# Mutating a nanobody against an actinomycete thioesterase

A proline, its side chain closed into a nonpolar ring, sits in one of the helices of our target, a thioesterase from Actinomycetes. It belongs to a mostly helical site that mixes small nonpolar side chains with glutamates. The binder is a nanobody, and each variant is compared with the parent sequence, meaning the best design so far. All structures and binding changes here come from computational modelling, and none is measured.

Target sequence: MLPVRRRVEHSDTDAYGVVHFARYPAMQETALLDNLERLGVGLAVLAEEGLGLIVVEARTRYHAPARYPDELTLEPVVGHLGIARARIDTLIRRTTDGAELASGSLVVALTDRLTGAPRTLSPALHTVLEENRSDVRP

Starting nanobody: QVQLQESGGGLVQAGGSLRLSCKASGIVGRIRITTWYRQAPGKERELVALITRKGGTFTVDSVKGRFTISRDNVQNTVYLEMNNLKPEDTAVYYCNAITSGEAREYWGQGTQVTVSS

This is the structural model for those sequences.
Amino acid sequence: MLPVRRRVEHSDTDAYGVVHFARYPAMQETALLDNLERLGVGLAVLAEEGLGLIVVEARTRYHAPARYPDELTLEPVVGHLGIARARIDTLIRRTTDGAELASGSLVVALTDRLTGAPRTLSPALHTVLEENRSDVRP
Amino acid sequence: QVQLQESGGGLVQAGGSLRLSCKASGIVGRIRITTWYRQAPGKERELVALITRKGGTFTVDSVKGRFTISRDNVQNTVYLEMNNLKPEDTAVYYCNAITSGEAREYWGQGTQVTVSS
């Protein structure tokens, strides 16, 4: 997977001038979806196969504040890959000094778009995620 | 904006071999995944094998060890080498390409494979 750049916007910040804690899961999702699109397994392709992607778990740890107008580097990796679920781990750094600002994970799964029933990872998605693992299992 | 042309189908006896070709033309550099599907009469189309841009492959269990997918990047051609063919492999075989961006899925016209006992 490739790093994703995201500029902190003033609208991301709270009354204390720091990025609100609830913004980080969306940043993790952005990094994931941008990579899936680049790899040919994005939401539109999944939808053509009758599949939806859902987040079944999200975790975030906060290490240091991010502020407007920091530029962030979102660094997703495949942390775990199973038959039905994948965990994507994302490190969020300030681009200018490399400071680790947040880290987290998303656990994703596929569903049938019409029924909502759970589905295993499609062969295409699983193969793409497997060949883009850069991890030694944590 | 991608065109796919299948070839290499035909009639073979059980235990025989065929190599299917899927030649891609147009904006081939945007192809991320190429997939072989097959459809037997009266049945749903099913995935057989796929290859990614990075060379990752998947093959369904029913043909694993008998069918091999590969790619020639110079000729922009994806191959399905089919060995030890069985009558149940009889189907129309379709090549499919998934690209990044809009107009994301492209199909070939299909090639008939008939395996006689």
């Amino acid at each position: 997977m490739l790093p994703v750049r995201r500029r902190v916007e003033h609208s991301d910040t709270d009354a204390y001038g720091v990025v609100h804690f609830a913004r980080y899961p969306a940043m993790q999702e952005t990094a994931l979806l941008d990579n899936l699109e680049r790899l040919g397994v994005g939401l539109a392709v999944l939808a053509e196969e009758g599949l939806g992607l859902i987040v079944v778990e999200a975790r975030t740890r906060y290490h240091a504040p991010a502020r407007y107008p920091d530029e962030l580097t979102l660094e997703p990796v495949v942390g775990h890959l199973g038959i039905a679920r994948a965990r994507i781990d994302t490190l969020i750094r300030r681009t200018t000094d490399g400071a680790e600002l947040a880290s987290g994970s998303l656990v994703v799964a596929l569903t049938d778009r019409l029924t909502g029933a759970p589905r295993t990872l499609s062969p295409a998605l699983h193969t793409v995620l497997e060949e883009n693992r850069s991890d030694v299992r944590p | 904006q991608v065109q796919l042309q299948e070839s290499g189908g035909g009639l073979v006896q059980a235990g025989g071999s065929l190599r299917l070709s899927c030649k891609a033309s147009g904006i081939v550099g945007r192809i991320r995944i190429t997939t072989w599907y097959r459809q037997a009469p009266g049945k749903e189309r099913e995935l057989v094998a796929l290859i990614t841009r990075k060379g990752g492959t998947f093959t369904v269990d029913s043909v694993k060890g008998r069918f091999t997918i590969s790619r020639d990047n110079v000729q922009n051609t994806v191959y399905l080498e089919m060995n030890n063919l069985k009558p149940e492999d009889t189907a129309v075989y379709y090549c499919n390409a998934i690209t990044s961006g809009e107009a994301r899925e492209y199909w070939g016209q299909g090639t008939q494979v008939t395996v006689s006992s």

Residues are numbered sequentially along each chain, not by an antibody scheme. At the start, the nanobody's CDR2 lies against the target's P123, A124, T127 and E131, and framework residue L47 also touches P123. CDR1 and CDR3 meet a second stretch of the target, from E37 to E48.

## L50→H

With L50→H in place, predicted binding falls sharply. The parent's L50, in CDR2, packs against the target's P123, A124 and T127, whereas the histidine variant has no reliable docked position. A flat, polar ring is probably a poor substitute for leucine on this largely nonpolar patch.

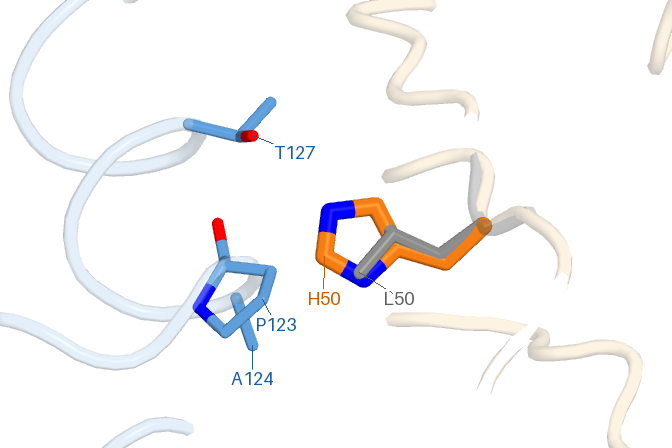
L50→H overlaid on the parent's pose near P123, A124 and T127, with the old side chain gray, the new one orange and target residues blue. Dashes in these pictures mark polar contacts in a single prediction; only those that persist from model to model count as bonds in the text.

## E105→L

Grafting E105→L onto the parent sequence greatly improves its predicted grip on the target. In CDR3, E105 holds a negative charge close to the target's E48, which is also negative. Leucine instead packs against E48, whose side chain has a short hydrocarbon stretch below its charged tip. The gain likely comes from trading repulsion for contact, and the mutation is carried forward.

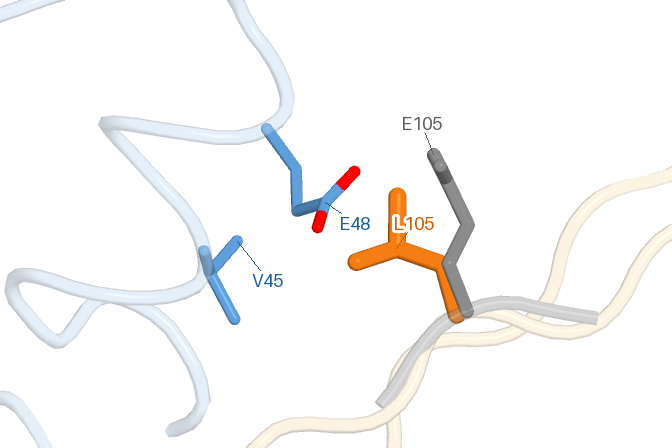
E105→L beside the target's V45 and E48.

## L50→I

Given L50→I, the model expects much weaker binding. Isoleucine keeps contact with the target's P123 and A124 but loses T127, as does the nanobody's nearby T52. Isoleucine has the same atoms as leucine but branches closer to the backbone, so this patch appears to select for shape as well as hydrophobicity. L50 stays.

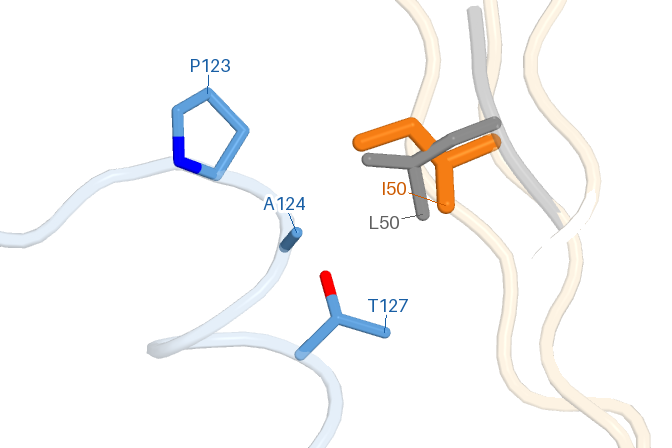
L50→I with the target's P123, A124 and T127.

## I98→S

Basically, I98→S pushes predicted binding upward. I98, in CDR3, rests on the target's G40 and V45. Serine keeps both contacts and adds a hydrogen bond to the G40 backbone, while the backbone of the nanobody's L105 gains one to the target's E48. Glycine has no side chain to shield its backbone, which plausibly suits a small polar partner. S98 joins the parent sequence.

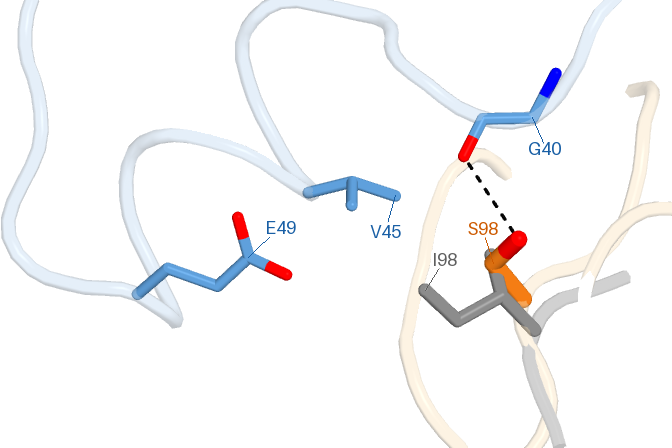
I98→S near the target's G40, V45 and E49.

## R32→Q

With R32→Q in place, predicted binding stays about level. R32, in CDR1, hydrogen-bonds to the backbone of the target's R38 and packs on L39 and G40. Glutamine touches all three without that bond, and the bond from the nanobody's L105 to the target's E48 also disappears. The contacts do not show why these losses cost so little. The parent sequence is unchanged.

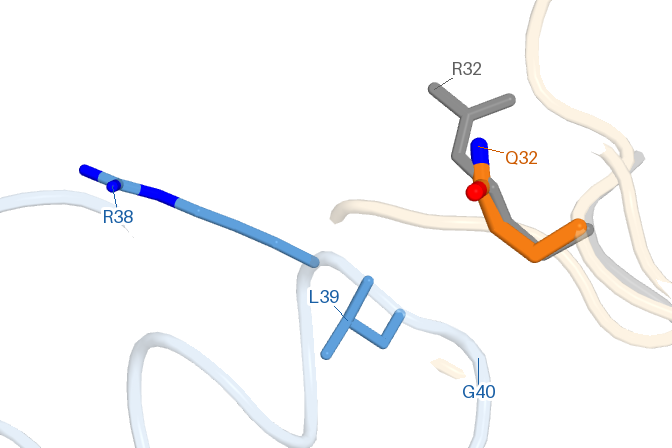
R32→Q alongside the target's R38, L39 and G40.

## K54→N + G101→N + R104→E

Grafting K54→N + G101→N + R104→E onto the parent sequence greatly loosens its predicted grip, and no dependable complex emerges. In the parent, K54 of CDR2 packs on the target's E131 and hydrogen-bonds to N132. In CDR3, G101 grazes the target's E37, and R104 by now only brushes V45 and E48.

Removing two positive charges and adding a negative one may be unfavorable against so acidic a site, but this variant cannot separate the three effects. All three mutations are dropped.

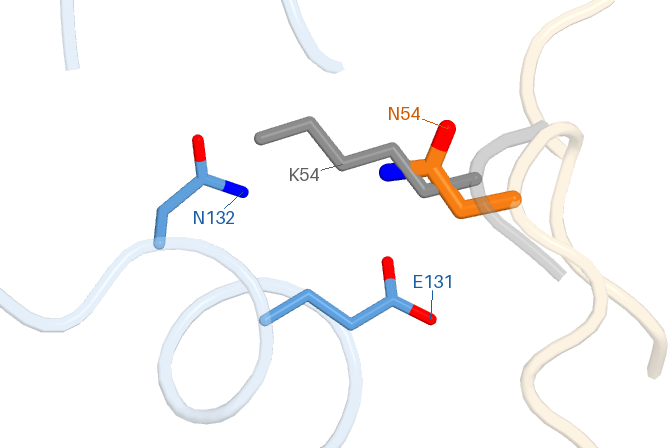
K54→N, one of the three mutations, near the target's E131 and N132.

## T99→L

Given T99→L, the model expects greatly diminished binding. T99, in CDR3, makes only faint contact with the target's E37 and G40, and leucine finds no stable partner. The nanobody shifts: R32 loses its bond to the target's R38 backbone, L47 leaves P123, and S98 leaves V45. A residue at the margin of the interface may still help position the rest, so T99 remains.

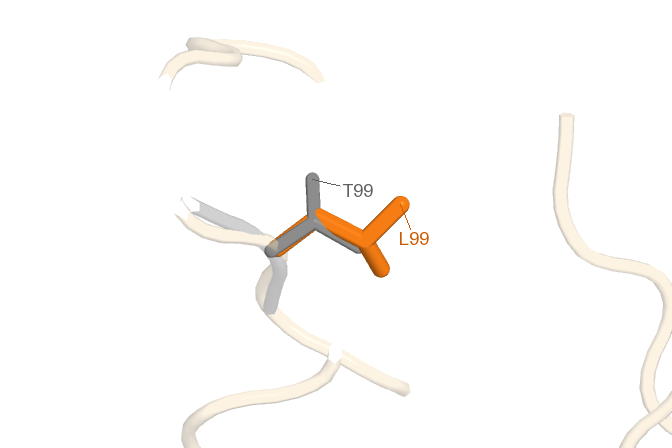
T99→L with the parent overlaid on the variant's pose, and no target residue near enough to draw.

## R32→Q + G56→S + E102→S

Basically, R32→Q + G56→S + E102→S pushes predicted binding upward. Q32 retains packing on the target's L39 and G40 but gives up the bond to R38. In CDR2, G56 offers the target's E131 only a backbone hydrogen bond, whereas S56 both hydrogen-bonds to it and packs against it. In CDR3, E102 has no steady partner, and S102 lightly touches the target's V45.

R32→Q alone is about neutral on this same parent, which points toward the serines. A closer fit to E131 and one less negative charge could both help, but neither is isolated. All three mutations are carried forward.

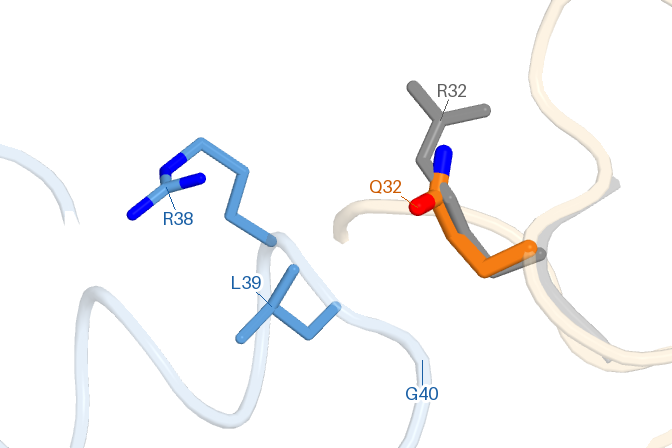
R32→Q, one mutation of the three, with the target's R38, L39 and G40.

## L105→F

With L105→F in place, predicted binding falls. The parent's L105 packs on the target's V45 and E48, and its backbone hydrogen-bonds to E48. Phenylalanine keeps the packing but loses the bond, perhaps because its larger, rigid ring displaces the backbone. Leucine is retained.

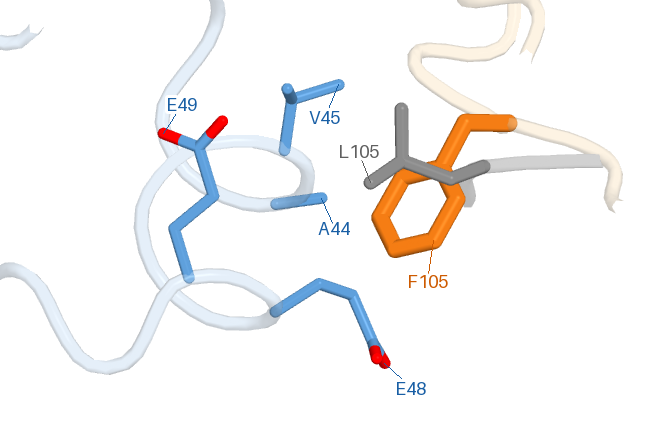
L105→F among the target's A44, V45, E48 and E49.

## Q32→M

Grafting Q32→M onto the parent sequence leaves its predicted grip essentially unchanged. Methionine rests on the target's L39 and G40 as glutamine does, and the nanobody's S100 gains a hydrogen bond to the target's R38 backbone without clear benefit. Arginine, glutamine and methionine all have long, flexible side chains, so reach may matter more here than the chemistry of the tip. Q32 stays.

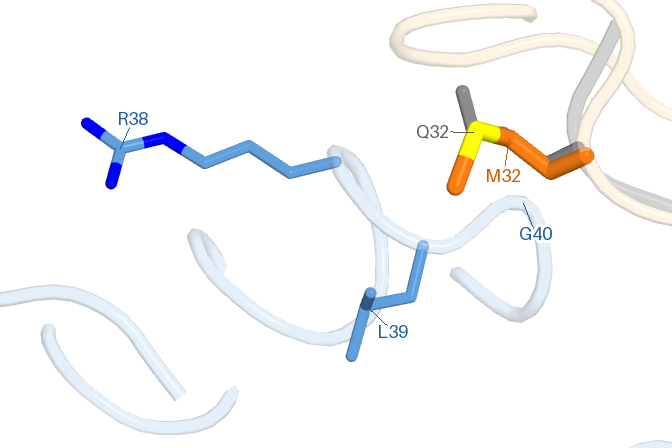
Q32→M next to the target's R38, L39 and G40.

## S56→Q

Given S56→Q, the model expects far weaker binding. S56 packs on and hydrogen-bonds to the target's E131, but with glutamine the nanobody cannot be placed with confidence. Glutamine can donate hydrogen bonds too, so its length is the likelier problem at a position that accommodates glycine and serine. The parent keeps S56.

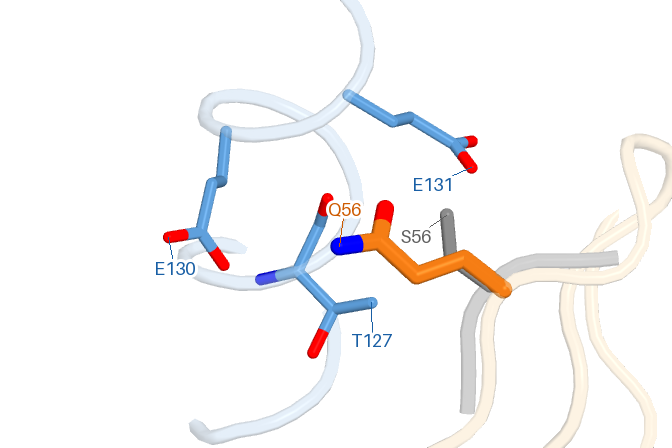
S56→Q superimposed on the parent's pose, near the target's T127, E130 and E131.

## G101→N

Basically, G101→N moves predicted binding almost nowhere. The nanobody's G101 now forms a backbone-to-backbone hydrogen bond with the target's E37, and asparagine preserves it, as might be expected for a bond that uses no side chain. This casts suspicion on K54→N or R104→E in the earlier triple variant, although that had a different parent. G101 is kept.

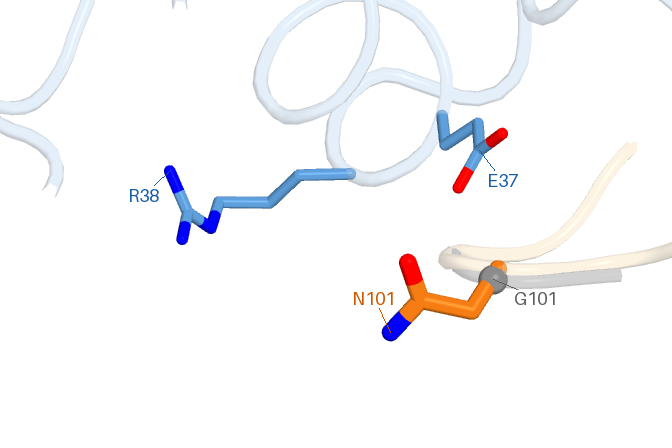
G101→N by the target's E37 and R38.

## S56→D + T99→S + L105→F

With S56→D + T99→S + L105→F in place, predicted binding drops steeply, and the model finds no convincing arrangement. The mutations alter the nanobody's contact with the target's E131, its light touch on E37 and G40, and its hold on V45 and E48, respectively. Aspartate would bring a negative charge to E131, and L105→F is already unfavorable alone, but each mutation's share is unknown. None is adopted.

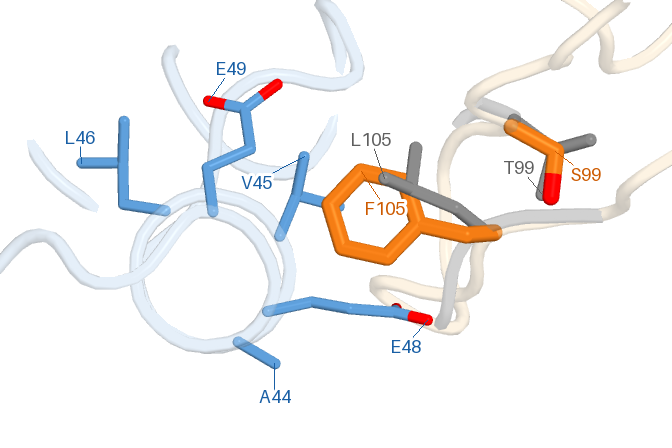
L105→F and T99→S laid onto the parent's pose, with the target's A44, V45, L46, E48 and E49.

## S98→T + S100→G + L105→D

Grafting S98→T + S100→G + L105→D onto the parent sequence severely loosens its predicted grip, leaving the docking uncertain. All three positions lie in CDR3. Threonine adds a methyl group where S98 bonds to the target's G40, and glycine removes the side chain with which S100 packs on the target's R38. Aspartate restores a negative charge near the target's E48. That echoes the original E105 and makes it a reasonable suspect, though not an isolated cause. The parent sequence stands.

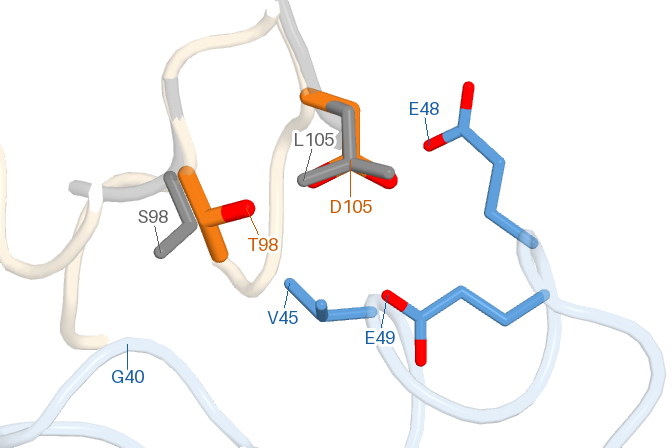
S98→T and L105→D overlaid on the parent's pose, near the target's G40, V45, E48 and E49.

## L50→W

Given L50→W, the model expects much poorer binding and yields no trustworthy pose. Tryptophan is probably too bulky for the space leucine fills against the target's P123, A124 and T127. Together with histidine and isoleucine, it suggests a close requirement for leucine's size and shape. L50 remains.

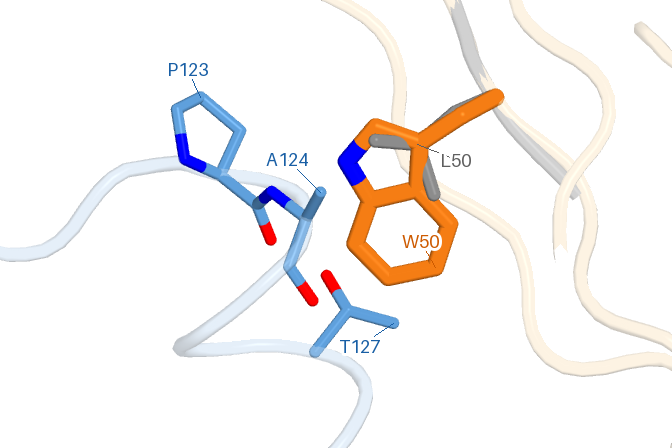
L50→W placed on the parent's pose beside the target's P123, A124 and T127.

## F58→Y

Basically, F58→Y leaves predicted binding where it is. Either ring at this CDR2 position packs on the target's P123, a common pairing of aromatic and proline rings. The nanobody's S100 again picks up a bond to the target's R38 backbone with no evident gain. The added hydroxyl seems merely tolerated, and F58 is retained.

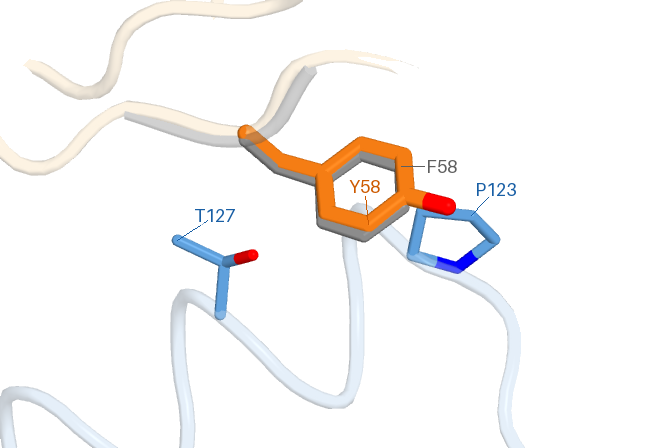
F58→Y with the target's P123 and T127.

## L105→N

With L105→N in place, predicted binding falls a long way, and the complex has no well-defined geometry. Asparagine is near leucine in size but polar, and so less suited to packing on the target's V45 and the hydrocarbon part of E48. Avoiding a negative charge is apparently not enough here, and L105 stays.

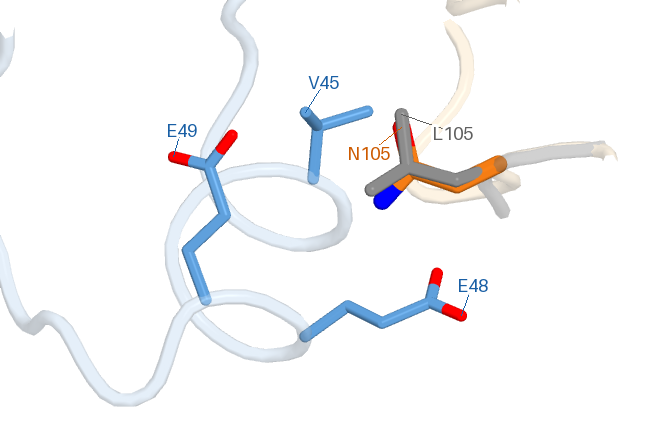
L105→N superimposed on the parent's pose, near the target's V45, E48 and E49.

## The resulting nanobody

The best design carries R32→Q + G56→S + I98→S + E102→S + E105→L. It is predicted to bind far better than the starting nanobody, with a confidently modelled interface.

Final sequence: QVQLQESGGGLVQAGGSLRLSCKASGIVGRIQITTWYRQAPGKERELVALITRKGSTFTVDSVKGRFTISRDNVQNTVYLEMNNLKPEDTAVYYCNASTSGSARLYWGQGTQVTVSS

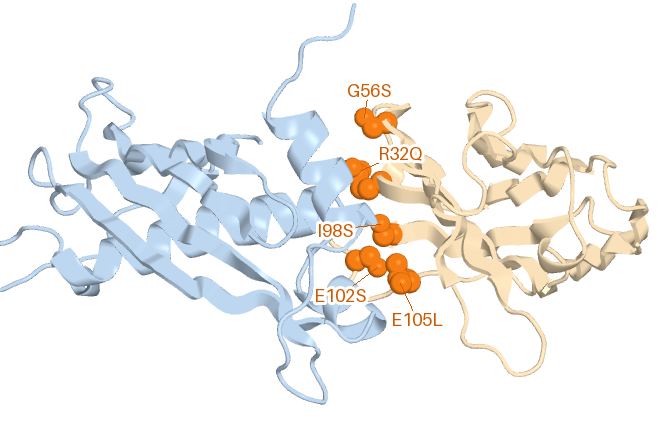
The whole final complex, with the target pale blue, the nanobody pale orange and side chains that differ from the start as orange spheres.

## What this target wants from a binder

Around the target's P123, A124 and T127, the predictions favor leucine at nanobody position 50, flanked by L47 and either phenylalanine or tyrosine at 58. The nanobody's I33 adds packing on the target's V128. The target's E131 is met by the nanobody's T52, K54 and a small residue at 56, serine in the best design. K54 also hydrogen-bonds to the target's N132 and forms a salt bridge with D135.

On the other stretch, the predictions favor serine at nanobody position 98, against the target's G40 backbone, and leucine at 105, against V45 and E48. The nanobody's S100 and G101 backbone contact the target's R38 and E37. Position 32 accepts several long side chains, and 101 tolerates asparagine.

The predictions argue against a negative charge facing the target's E48, a polar or aromatic replacement for the nanobody's L105, and extra bulk at 56 or 99. They also disfavor reshaping L50, even by a change as modest as isoleucine.